The target is a B12-binding domain-containing protein from Actinomycetota, possibly a single domain of a longer chain. Its site is mostly helical, with a hydrophobic patch bordered by histidines and charged side chains.

Target sequence: MPAENADSRAETLLLELDRLIRERDRVGAIAAAHAAVTSGSLTIPQLYALVLVPLMRLTGARWQAGDEEVWEEHFTTAVVRTIVESLYAEVAARTAAPLGKTIVLAAPAEEYHDLGLRMIADRFELAGYTVHFLGAALPQDELVSAARELTADAVVLSASTHFHRVRLREYVDALHAALPDCDVWVGGPAFSHGHSGWSEAEVPDIAVLLGDLEAGA

Starting design, a 92-residue helical minibinder: SGSDEEQERKFRKARKKLEELKKEIEELKKKVKKAKDKDEMYELVKEGDQIFMELKFLLNQVPDEDKDEVEELMEEMMEIFDDLERQIEKKR

Every structure here is predicted, and every binding outcome is inferred from those models rather than measured.

The binder's second and third helices face target H162, F163 and V166, along with the nearby R165, R169, E170 and D173. The second helix also reaches target Q64 and A65. Edits always refer to the binder, and each design builds on the current lead, initially the starting sequence.

The first design, Y42D with E85Q, is predicted to bind worse. On the second helix, D42 gains a salt bridge to target R167 but gives up the tyrosine's contact with V166 and hydrogen bond to E170. On the third, Q85 still touches target V166 but loses the salt bridge to R165 and hydrogen bond to W198. Either burying a charge or removing an ion pair could be responsible.

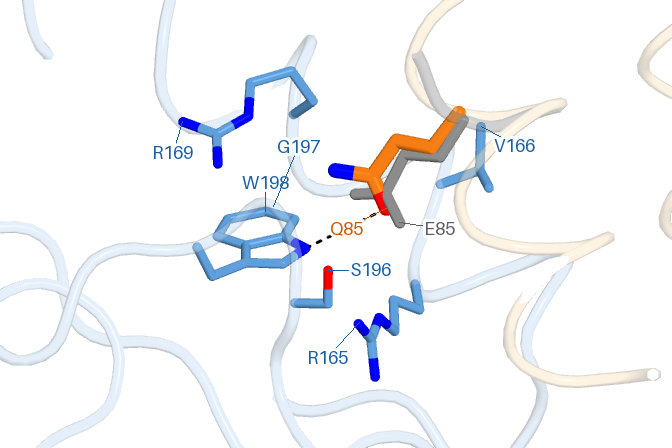
E85Q near target R165, V166 and W198, with the old side chain gray, the new one orange and target residues blue. These views use one predicted model apiece and draw its polar contacts as dashes; the text counts only contacts that most of the models share.

M78K with R92F is predicted to weaken binding greatly. Binder M78 rested against target H162 and H193, while the terminal R92 paired with D173. The variant cannot be placed reliably on the target, though a charged lysine plausibly makes a poor substitute for methionine's nonpolar surface.

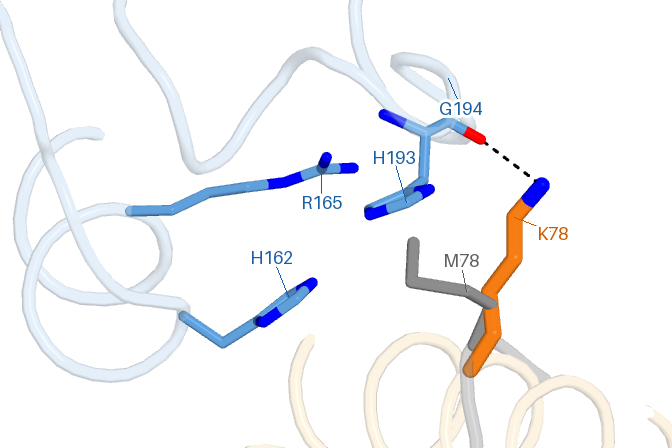
M78K beside target H162, R165 and H193.

F11Y with P63A is predicted to be neutral. These positions, in the first helix and a loop, have no consistent contact with the target before or after.

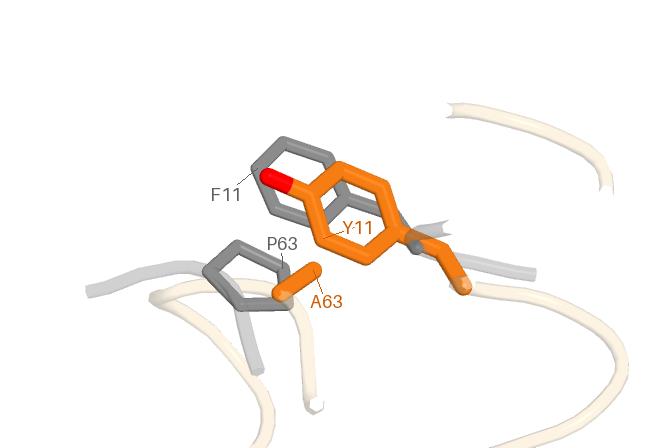
F11Y and P63A, with no target residue near enough to show.

Pairing F52V with E89Y leaves predicted binding about the same. The smaller V52 no longer reaches target H193, and Y89 lies against target R169 instead of forming a salt bridge. Neither original interaction appears essential.

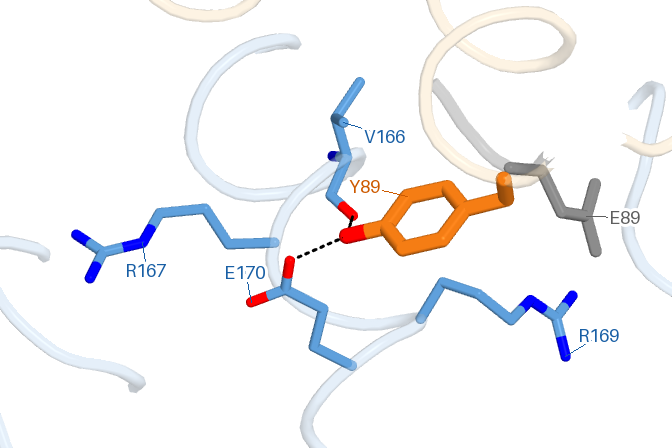
E89Y near target V166, R169 and E170.

F81I with E85D is predicted to bind much more weakly, and its placement is uncertain. Binder F81 lay against target H162, and E85 reached R165 and W198. These edits look conservative, but isoleucine lacks a flat ring and aspartate is one carbon shorter, so shape or reach may matter.

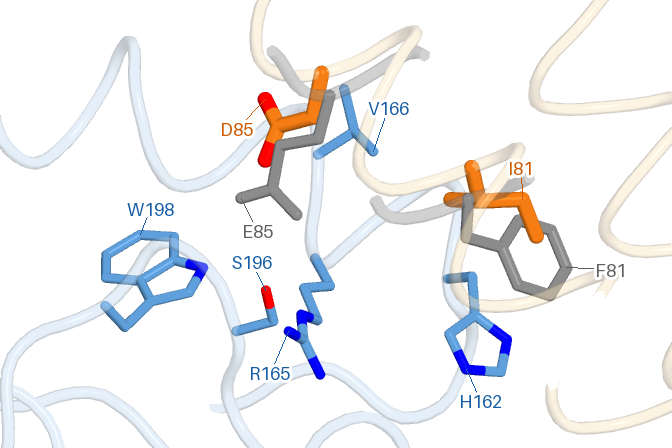
F81I and E85D near target H162, R165 and W198.

For M74N with R92N, predicted binding is essentially unchanged. Binder M74 only grazed target H193, and N92 trades the salt bridge to D173 for glancing contacts. That bridge seems dispensable.

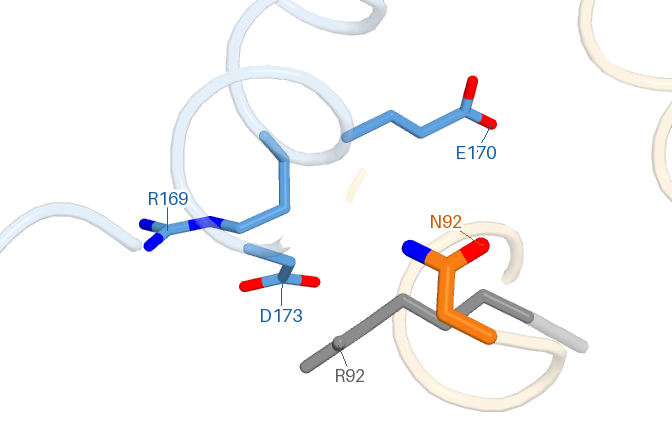
R92N beside target R169, E170 and D173.

F81Q with R92D is predicted to be strongly deleterious. Q81 still touches target H162 and makes a backbone hydrogen bond with it, but binder V45, D49 and M78 lose packing against target V166, T161 and H162, respectively. D92 loses contact with the target. The ring may have supported the surrounding interface, although an aspartate near acidic target E170 and D173 could also hurt.

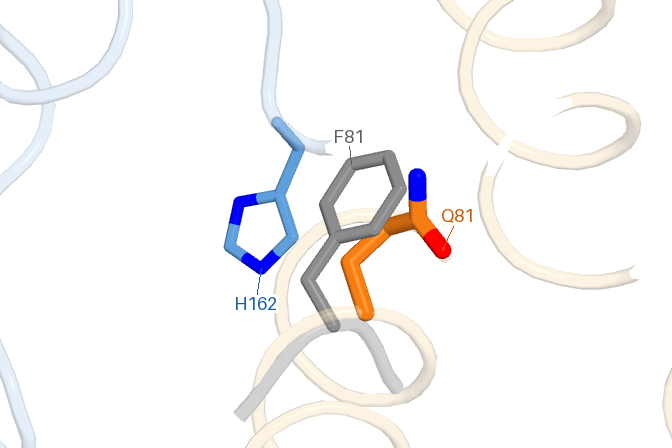
F81Q next to target H162.

The combination F57M, V62S and M78Y is predicted to bind better and becomes the current lead. M57 retains contact with target Q64, and loop position 62 stays clear of the target. Y78 touches target H162 and H193 as methionine did, now with an aromatic ring that may suit histidines. Binder D49 gains a hydrogen bond to H162 and Q61 settles against A65, while F52 leaves H193 and R92 approaches the like-charged R169. No single edit can be credited.

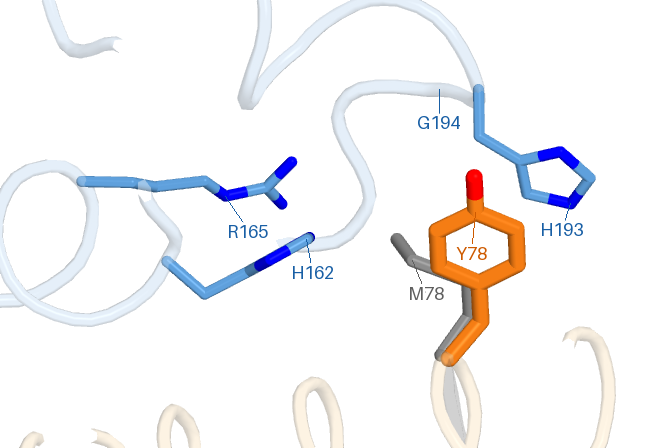
M78Y beside target H162, R165 and H193.

D82S with R92K is predicted to weaken binding. On the third helix, S82 loses the aspartate's faint contact with target R165. K92 keeps the bridge to target D173 but leaves R169, and binder E89 ends up near the like-charged D173. These small shifts do not clearly explain the result.

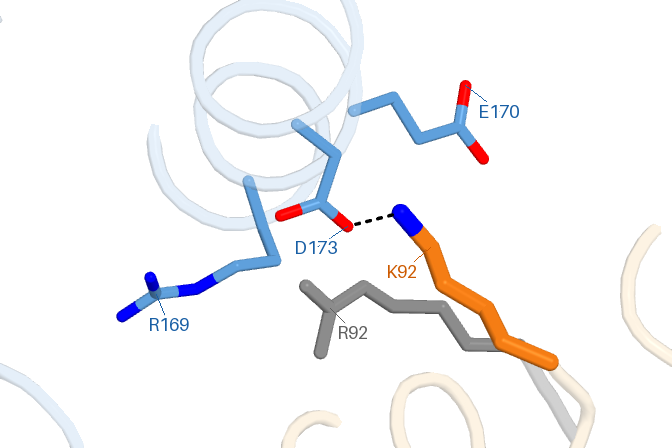
R92K near target R169, E170 and D173.

Together, D49K, Q61V and R92L are predicted to bind far worse, with no dependable binding geometry. In the current lead, D49 hydrogen-bonds to the backbone of target H162 and F163. Lysine cannot accept such bonds, making it a likely culprit. However, V61 also cannot reproduce glutamine's hydrogen bond to the target Q64 backbone, and L92 cannot pair with D173.

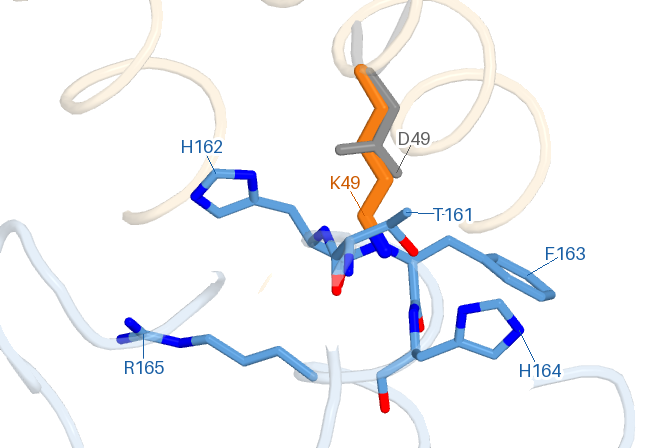
D49K near target T161, H162 and F163, with the variant overlaid on the earlier design's pose.

Y42P, D82A and I88T are predicted to weaken binding sharply, again leaving the complex poorly defined. Proline may distort the second helix where Y42 covered target F163 and V166. Threonine puts a hydroxyl where I88 met target V166, and alanine removes the lightly engaged carboxylate of D82.

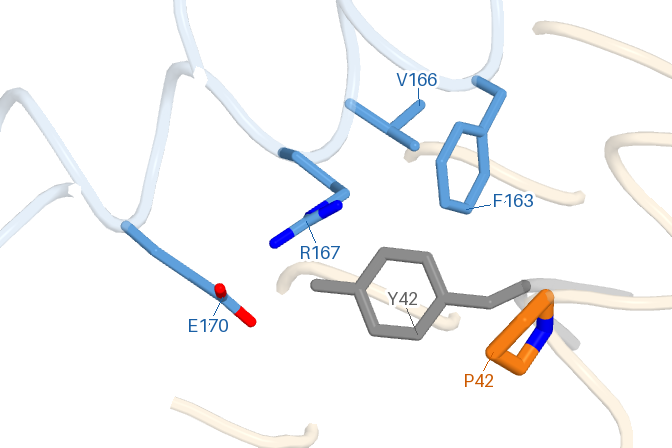
Y42P near target F163, V166 and E170, with the variant superimposed on the earlier design's pose.

With Y42L and E75A, the binder is predicted to bind more tightly, and this design becomes the current lead. L42 keeps the packing against target F163 and V166 while giving up contact with R167 and the hydrogen bond to E170. Given the earlier aspartate and proline variants, this position seems to favor a helix-friendly hydrophobe. A75 drops a hydrogen bond to target H193, and binder D82 forms one instead. Binder E85 adds packing against target R165, while Y78 leaves H162. Either edit could drive the gain.

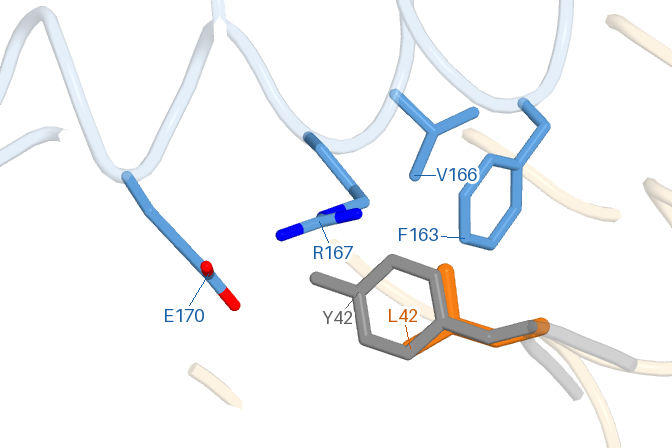
Y42L beside target F163, V166, R167 and E170.

K38A, Q61K and E89A together are predicted to be neutral. The alanines remove salt bridges to target E170 and R169, and K61 keeps contact with A65 but loses the hydrogen bond to Q64. These peripheral bonds may contribute little because water competes for them, though relief of the repulsion between binder R92 and target R169 could offset a loss.

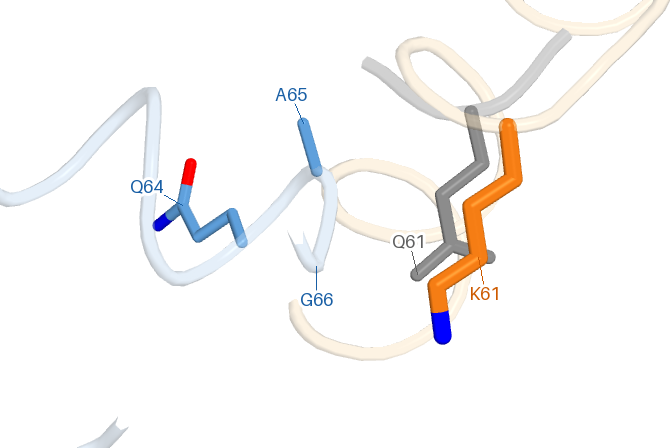
Q61K near target Q64, A65 and G66.

Q61M, E85M and I88A are predicted to bind much worse, and the binder's position becomes unreliable. Since Q61's hydrogen bond was just lost without apparent cost, suspicion falls on the third helix. Methionine cannot replace E85's bonds to target R165 and W198, and alanine offers V166 less surface than I88 did.

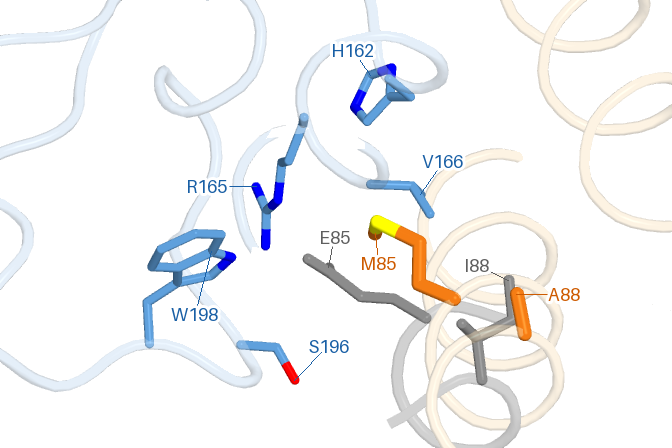
E85M and I88A near target R165, V166 and W198.

D49N with N60R is predicted to be highly deleterious. N49 touches target F163 but loses the aspartate's hydrogen bonds. R60 leaves target Q64 and A65 for contacts with W63, G66 and E68 and a salt bridge to E69. Meanwhile, binder L42 loses target F163 and V166, and V45 loses H162. The binder appears to shift, and its new contacts do not seem to make up for those at the hydrophobic patch.

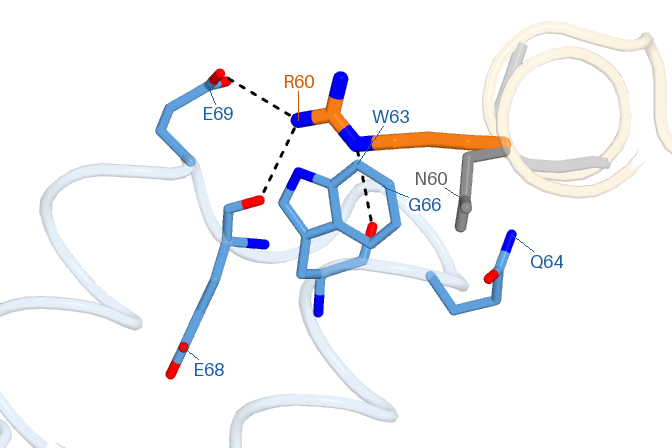
N60R near target W63, Q64, E68 and E69, with the old binder overlaid on the new pose.

The best design carries F57M, V62S and M78Y plus Y42L and E75A. It is predicted to bind far better than the start, with a confidently modelled interface.

Final sequence: SGSDEEQERKFRKARKKLEELKKEIEELKKKVKKAKDKDEMLELVKEGDQIFMELKMLLNQSPDEDKDEVEELMAEMYEIFDDLERQIEKKR

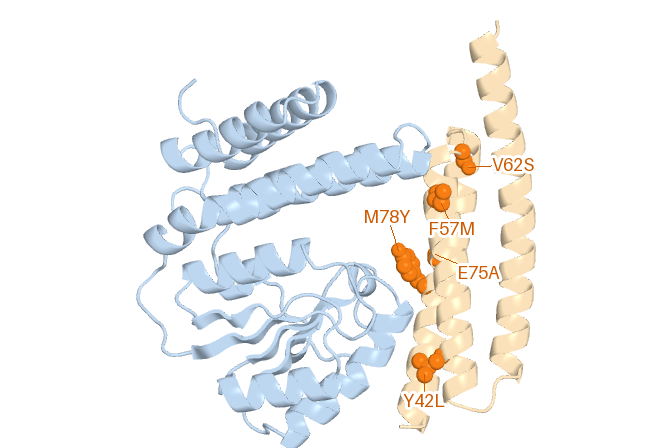
The final complex, with the target pale blue, the binder pale orange and side chains that differ from the start as orange spheres.

The predictions favor a binder that covers target F163 and V166 with hydrophobic side chains, here L42, V45 and I88, and sets aromatic F81 and Y78 against target H162 and H193. They favor aspartate at binder position 49 for the backbone of target H162 and F163, and glutamate at 85 to reach R165 and W198. Every design altering D49, F81, E85 or I88 is predicted to bind worse, though always alongside other edits. The outer salt bridges from binder positions 38, 89 and 92 look more negotiable. The models argue against charge or proline at 42, lysine at 78, smaller side chains at 88, and gaining peripheral contacts at the expense of the central patch.